# Mutating a minibinder against a flavin reductase-like protein

A lone arginine stands out at this site on a flavin reductase-like domain-containing protein. It projects from a helix with several aliphatic side chains, beside proline-rich loops and a strand bearing an aspartate. The binder was a helical protein of 70 residues. Nothing was measured: all structures and outcomes came from a structure prediction model.

Target sequence: MTVDATALRSVLRAHPSGVTVLTAAGSDGPLGVTVTSFTSISAEPALVAVALADTSTTWTKMAHSEHFAIHLLGADQVATALRFATPGVDRFAPPTAWYSGPFDVPYLAACRGRLLCSRHSTVRLGDHHLLVGSVEQVEHGERGDGLVHRHGDLQPVTTPPPART

Starting binder: MLTFEELYEKLKKALFEDFIDNPEEMTKYLDEQYKEYSKEAKSEEEKEELNKVFNKLYDEWAEEYLKRRQ

In silico complex, binder last:
């Protein structure tokens, strides 16, 4: 018995996923793509993972890049998430604020957190690749609520009410 | 060249009238408009002001888009 893909997607759409942007240096300039499949794997060793579709242009062009960065987006970064999810946009042109980080990995100027990673392993799973990164540097950004993806849409996390005095 | 205030008002009108329900088309539109107007920004100060206008447009569009989808 196989699971119906429509039923699977229906169940998964309600699950909130954190919104991130993966960046890497490409031979023709900076690469970046919005990713909602980010997960932590292990603290010791420090490992994270993202899934990228086989058809992703960013995945194809970063195939030989040893390093990449994962940016955790804040609730106020819907526009950034859209730019890095939209085909055909010059994602690193203004108004995107970015600079070259270590190993020429593009760093977005704003984020809630950034992980500089090296490739640990890649596993092909169905029509996706699971990219596992060894985390080499961690940087905290400005504190605030994160951005989530749910029901096919981007949503800021609602700040909980203050605790009673 | 339009003043930066005139540019902001022109593009905001287009975004909210023509692109409020289509994030992909909005993003492509602003990308194309930035490329066009950046050719006219001759000083670093003008480039900085242009970037402020476009950042503001993106932020205001996103805020309205999210508000409508509650």
């Amino acid at each position: 018995m196989t699971v119906d893909a429509t039923a699977l997607r229906s169940v998964l759409r309600a699950h909130p996923s954190g919104v991130t942007v993966l960046t890497a240096a490409g031979s023709d300039g900076p690469l970046g793509v919005t990713v909602t499949s980010f997960t932590s794997i292990s603290a010791e060793p420090a490992l994270v993972a993202v899934a990228l579709a086989d058809t992703s242009t960013t995945w194809t062009k970063m195939a030989h890049s040893e390093h990449f960065a994962i940016h955790l987006l804040g609730a106020d970064q819907v526009a950034t998430a859209l730019r890095f999810a939209t085909p055909g946009v010059d994602r690193f042109a203004p108004p995107t604020a970015w600079y070259s980080g270590p190993f020429d990995v593009p760093y977005l100027a704003a984020c809630r957190g950034r992980l500089l990673c090296s490739r640990h392993s890649t596993v092909r799973l169905g029509d996706h690749h699971l990219l596992v990164g060894s985390v080499e540097q961690v940087e905290h950004g400005e504190r605030g609520d994160g951005l989530v993806h749910r029901h096919g849409d981007l949503q800021p996390v609602t700040t909980p009410p203050p605790a009673r005095t | 060249m339009l003043t930066f205030e005139e540019l902001y008002e022109k593009l905001k009108k287009a975004l909210f009238e023509d692109f409020i329900d289509n994030p992909e088309e909005m993003t492509k539109y602003l990308d194309e408009q930035y490329k066009e107007y950046s050719k006219e920004a001759k000083s670093e100060e003008e480039k900085e002001e242009l970037n402020k206008v476009f950042n503001k447009l993106y932020d205001e569009w996103a805020e309205e888009y999210l508000k409508r989808r509650q």

The starting binder faced the target's Val78, Ala79, Leu82, Arg83, Thr86, Val89, Pro94 and Pro95 with its second and third helices. Each trial made one binder mutation in the running best, initially this starting design, and was compared with it.

## Trial 1: Tyr34 to glutamate

Per the model, glutamate in place of Tyr34 probably lowered affinity sharply, and it was discarded. The tyrosine had rested against the target's Pro94, whereas the mutant could not be placed reliably. Aromatic rings pair well with proline, and a flexible, charged side chain was presumably a poor substitute.

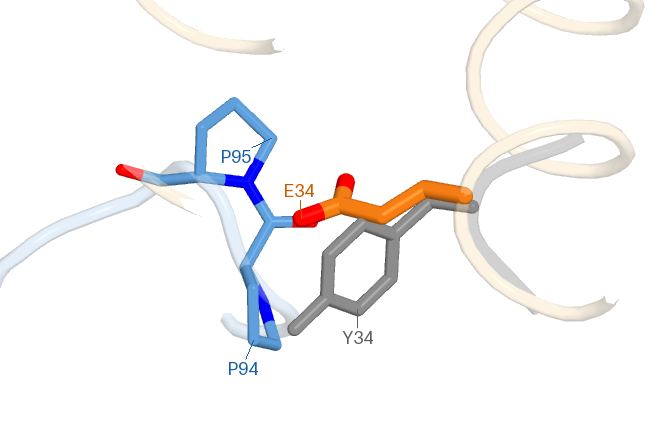
Glutamate in place of Tyr34 near the target's Pro94 and Pro95, with the old side chain gray, the new one orange and target residues blue. Each close-up shows one of several predicted models, with close polar atoms joined by dashes; the text follows the consensus of the predictions, so the two can differ.

## Trial 2: Ala62 to leucine

Next came leucine in place of Ala62, which badly hurt predicted binding and was dropped. The alanine's methyl group had sat against the target's Val78. With leucine, no dependable complex emerged, suggesting that the helices approached too closely here for a larger side chain.

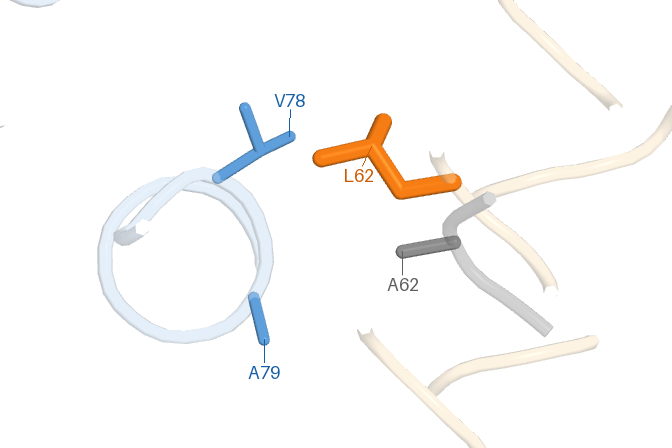
Leucine in place of Ala62, beside the target's Val78 and Ala79.

## Trial 3: Asn51 to threonine

With threonine in place of Asn51, the binder was predicted to bind far better, and this became the running best. Asparagine had only grazed the target's Pro94 and Pro95, but threonine packed against both. Its methyl group probably suited the nonpolar proline rings better than an amide did.

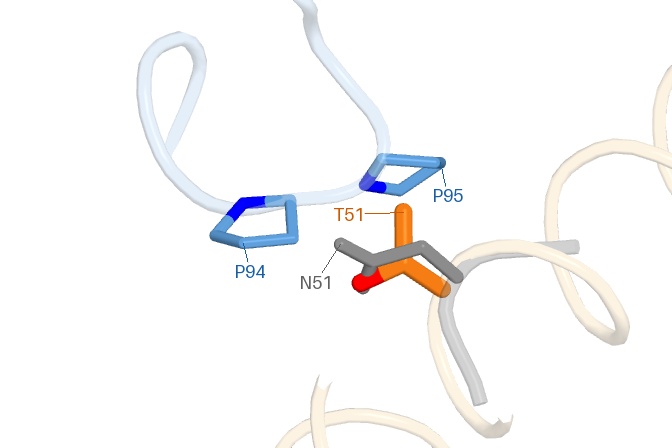
Threonine in place of Asn51, beside the target's Pro94 and Pro95.

## Trial 4: Tyr29 to phenylalanine

Once phenylalanine stood in place of Tyr29, the modelled grip was about as tight as that of the running best, so tyrosine stayed. Neither ring made lasting contact with the target, which may explain why the hydroxyl was dispensable.

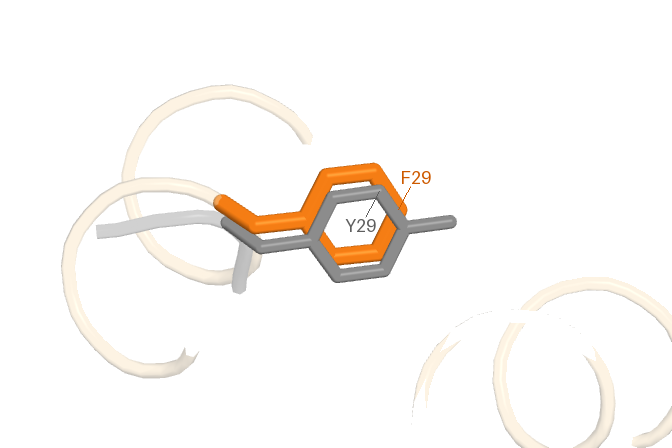
Phenylalanine in place of Tyr29, with no target residue close enough to draw.

## Trial 5: Tyr58 to aspartate

The substitution of aspartate in place of Tyr58 greatly reduced predicted affinity and was not kept. Tyrosine had packed against the target's Ala79, Arg83 and Pro95 and hydrogen-bonded to Arg83. The mutant's position on the target was uncertain, suggesting that this version of the binder depended on those contacts.

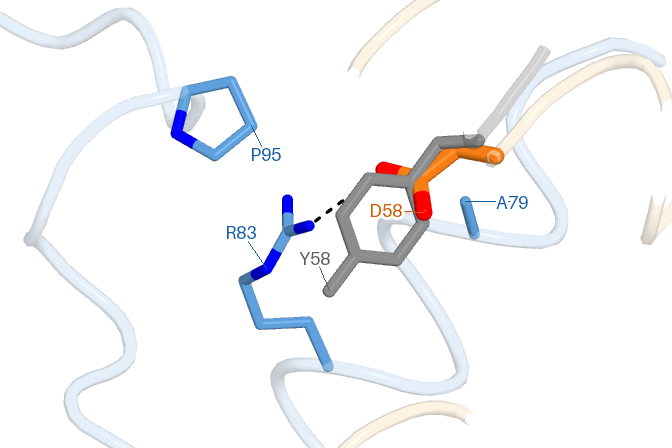
Aspartate in place of Tyr58, beside the target's Ala79, Arg83 and Pro95.

## Trial 6: Phe54 to asparagine

According to the model, asparagine in place of Phe54 probably weakened affinity severely, so phenylalanine remained. The ring had only brushed the target's Pro95, yet the mutant had no well-defined binding position. So slight a contact hardly explained the loss; the ring may also have supported the binder's own fold.

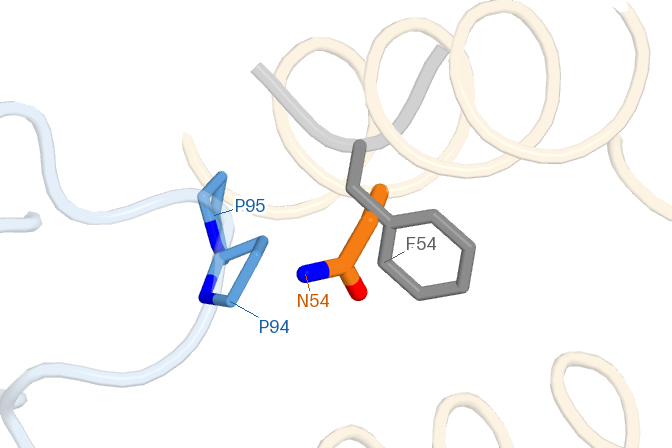
Asparagine in place of Phe54, near the target's Pro94 and Pro95.

## Trial 7: Met26 to glutamate

The next mutation, glutamate in place of Met26, greatly impaired predicted binding and was set aside. Methionine had made marginal contact with the target's Leu82, and the mutant could not be positioned with confidence. A charge may have been costly beside that leucine or between the binder's own helices.

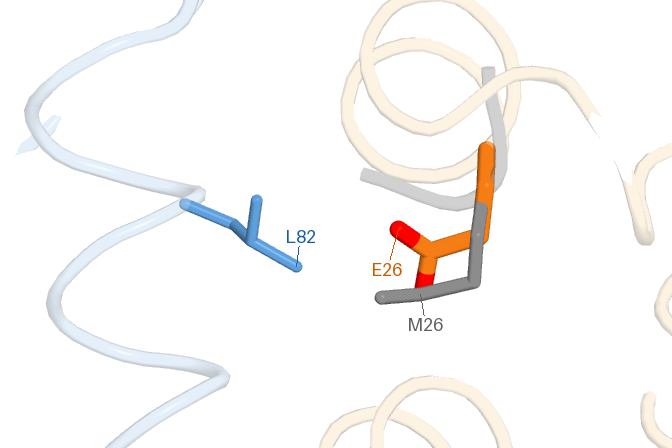
Glutamate in place of Met26, near the target's Leu82.

## Trial 8: Gln70 to methionine

With methionine in place of Gln70, the binder was expected to bind far worse, and glutamine was retained. This terminal residue had no persistent contact with the target, yet the mutant yielded no trustworthy complex. The contacts did not explain the result.

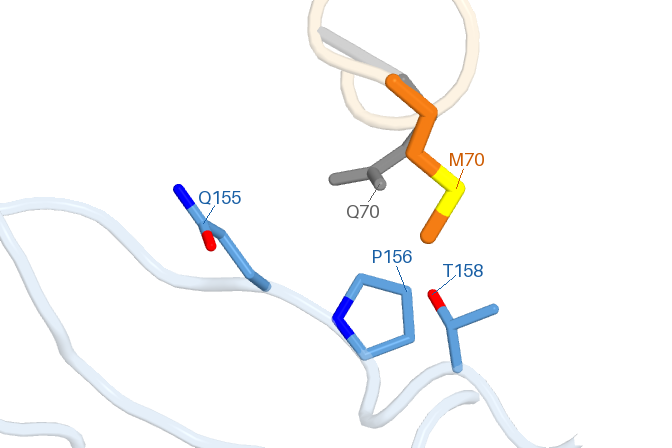
Methionine in place of Gln70, laid onto the earlier design's pose near the target's Gln155, Pro156 and Thr158.

## Trial 9: Asn55 to aspartate

Once aspartate was put in place of Asn55, the binder was predicted to grip more tightly than the running best, and the mutation joined Thr51. A glancing contact with the target's Pro95 became steady packing. The two side chains are nearly the same size and no salt bridge appeared, so why aspartate sat closer was unclear.

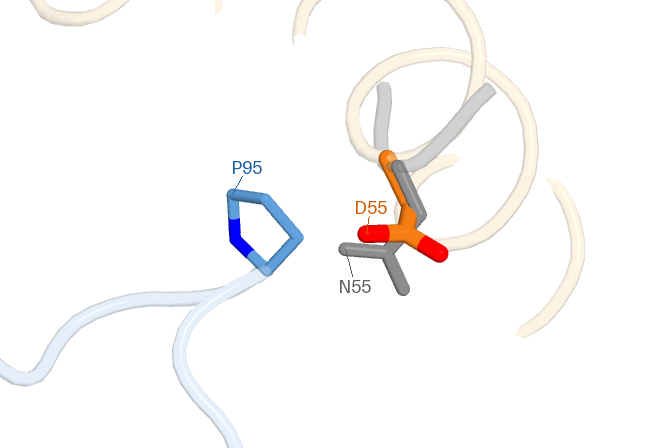
Aspartate in place of Asn55, beside the target's Pro95.

## Trial 10: Tyr65 to isoleucine

Substituting isoleucine in place of Tyr65 sharply reduced computed affinity, and the mutation was discarded. Tyrosine had both packed against and hydrogen-bonded to the target's Asp153; the mutant's placement was unreliable. Isoleucine is shorter and has no side-chain donor for a carboxylate, so that anchor was probably lost.

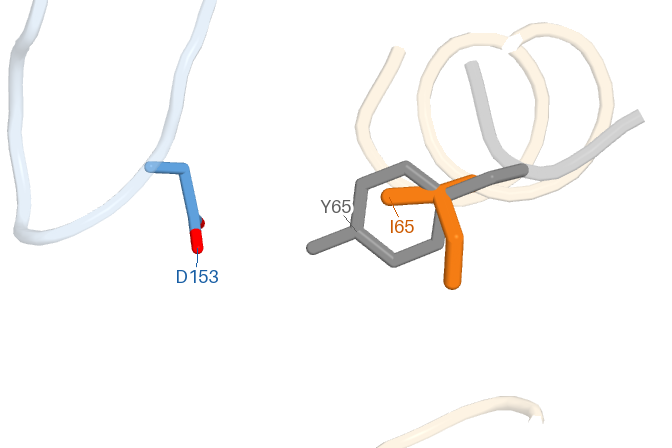
Isoleucine in place of Tyr65, near the target's Asp153.

## Trial 11: Thr27 to isoleucine

Per the model, isoleucine in place of Thr27 probably boosted affinity, and it was carried forward with Thr51 and Asp55. In the running best, threonine had touched the target's Arg83 and Thr86. Isoleucine kept both and also reached Leu82 and Val89, while the binder's Tyr58 stopped packing against Arg83. The larger hydrophobic side chain apparently filled the space between the target's helix and loop more completely.

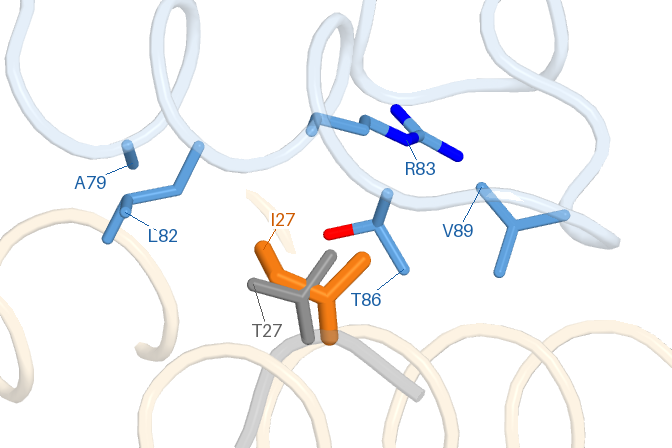
Isoleucine in place of Thr27, among the target's Ala79, Leu82, Arg83, Thr86 and Val89.

## Trial 12: Tyr58 to aspartate

Aspartate in place of Tyr58 came up again, now alongside Ile27 and Asp55. It left predicted binding about the same, and tyrosine stayed. The ring had packed against the target's Ala79 and Pro95; aspartate kept Ala79, lost Pro95 and formed a salt bridge with Arg83, which plausibly compensated.

The contrast with trial 5 showed that a mutation's predicted effect could depend on its surroundings. Ile27, Asp55 or both may have made the ring less necessary, but their roles were not separated.

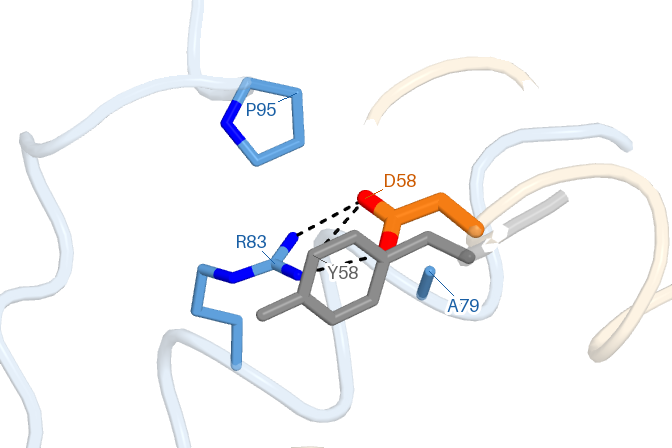
Aspartate in place of Tyr58, shown with the target's Ala79, Arg83 and Pro95.

## Trial 13: Tyr58 to phenylalanine

With phenylalanine in place of Tyr58, the binder was predicted to bind far worse, and the mutation was dropped. Phenylalanine kept the contacts with the target's Ala79 and Pro95 and added packing against Arg83, so lost packing was not the explanation. Since tyrosine and aspartate both offered an oxygen, the arginine may have favored a polar neighbor, although tyrosine no longer showed a hydrogen bond to it.

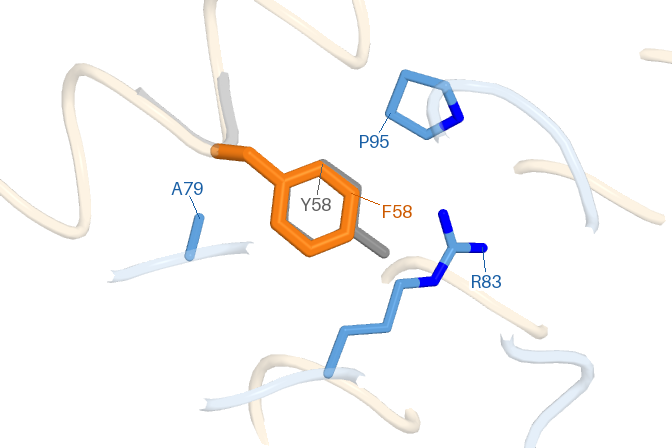
Phenylalanine in place of Tyr58, beside the target's Ala79, Arg83 and Pro95.

## Trial 14: Glu36 to lysine

Once lysine stood in place of Glu36, the computed grip roughly matched that of the running best, and glutamate remained. Neither side chain steadily touched the target, which probably explained why reversing the charge mattered so little.

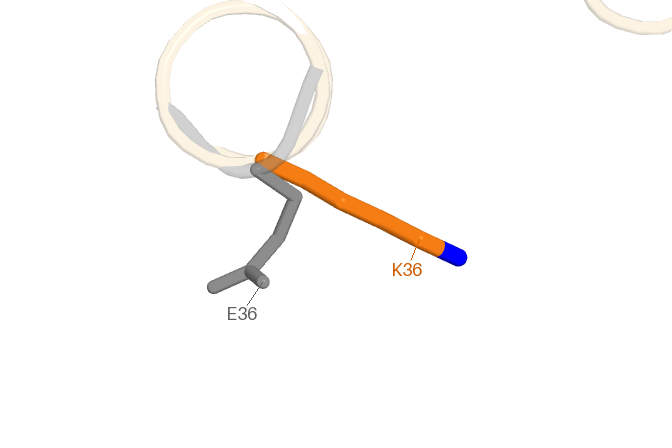
Lysine in place of Glu36, with no target residue near enough to draw.

## Trial 15: Pro23 to lysine

The substitution of lysine in place of Pro23 greatly reduced predicted affinity and was not adopted. Proline had packed against the target's Leu82. Lysine touched both Leu82 and Thr86, but the binder shifted. Its Glu24 and Lys28 met the target's Val89, and Lys28 hydrogen-bonded to the backbone of the target's Gly88.

Meanwhile, the binder's Ile27, Lys28 and Asp31 lost their packing against the target's Leu82, Thr86 and Val89, respectively. The new contacts apparently did not make up for the old arrangement.

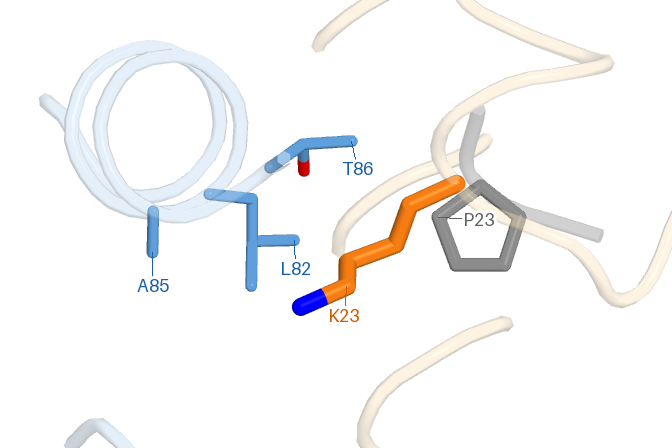
Lysine in place of Pro23 near the target's Leu82, Ala85 and Thr86, with the old binder laid onto the new pose.

## Trial 16: Pro23 to isoleucine

According to the model, isoleucine in place of Pro23 probably lowered affinity steeply, so proline was kept. Isoleucine still touched the target's Leu82. The binder's Glu24 gained contact with the target's Thr86, its Lys28 with Val89, and its Asp31 formed a salt bridge with Arg83.

However, the binder's Ile27, Lys28 and Asp31 lost the same packing as with lysine. Because a charged and a hydrophobic replacement caused the same losses, proline's compact, rigid ring probably helped seat the second helix.

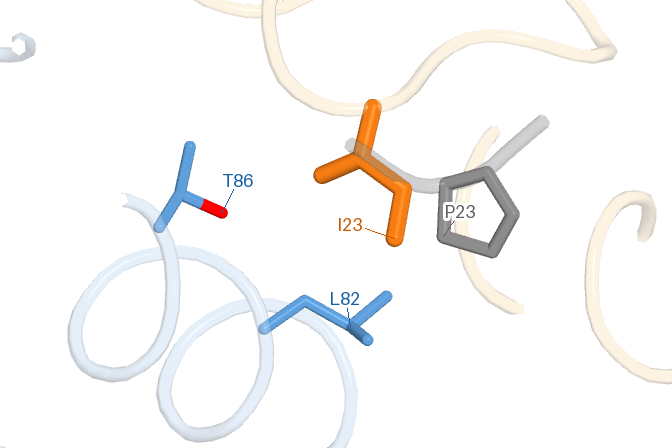
Isoleucine in place of Pro23, beside the target's Leu82 and Thr86.

## The final design

The best design overall came from trial 11 and carried threonine in place of Asn51, aspartate in place of Asn55 and isoleucine in place of Thr27. It was predicted to bind far better than the starting design, with a confidently modelled interface.

Final binder: MLTFEELYEKLKKALFEDFIDNPEEMIKYLDEQYKEYSKEAKSEEEKEELTKVFDKLYDEWAEEYLKRRQ

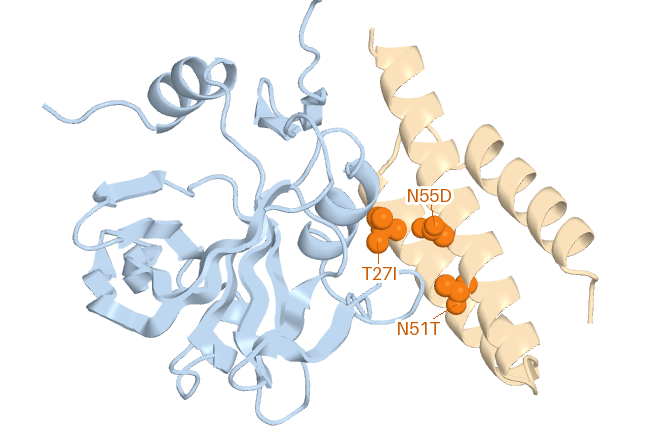
The final complex, with the target pale blue, the binder pale orange and side chains that differ from the start as orange spheres.

## What the predictions favored

Around the target's Leu82, Arg83, Thr86 and Val89, the predictions favored hydrophobic isoleucine at binder position 27, with Pro23 and Met26 retained. The target's Pro94 and Pro95 were best met by the binder's aromatic Tyr34 and Phe54 and compact Thr51 and Asp55. Opposite the target's Val78, binder position 62 favored a small side chain.

The target's charged residues appeared to want polar partners. Near Arg83, binder position 58 favored tyrosine, with aspartate comparable only once Ile27 and Asp55 were present. The target's Asp153 was engaged by a hydrogen bond from the binder's Tyr65 and a salt bridge from its Arg69. That arginine, like Trp61 against the target's Leu82 and Leu66 against its Val78 and Pro156, was never varied.

On the binder, the predictions argued against glutamate at 26 or 34, asparagine at 54, phenylalanine at 58, leucine at 62, isoleucine at 65, and lysine or isoleucine at 23. Away from the interface, positions 29 and 36 tolerated the mutations tried, but methionine at 70 was disfavored for no evident reason.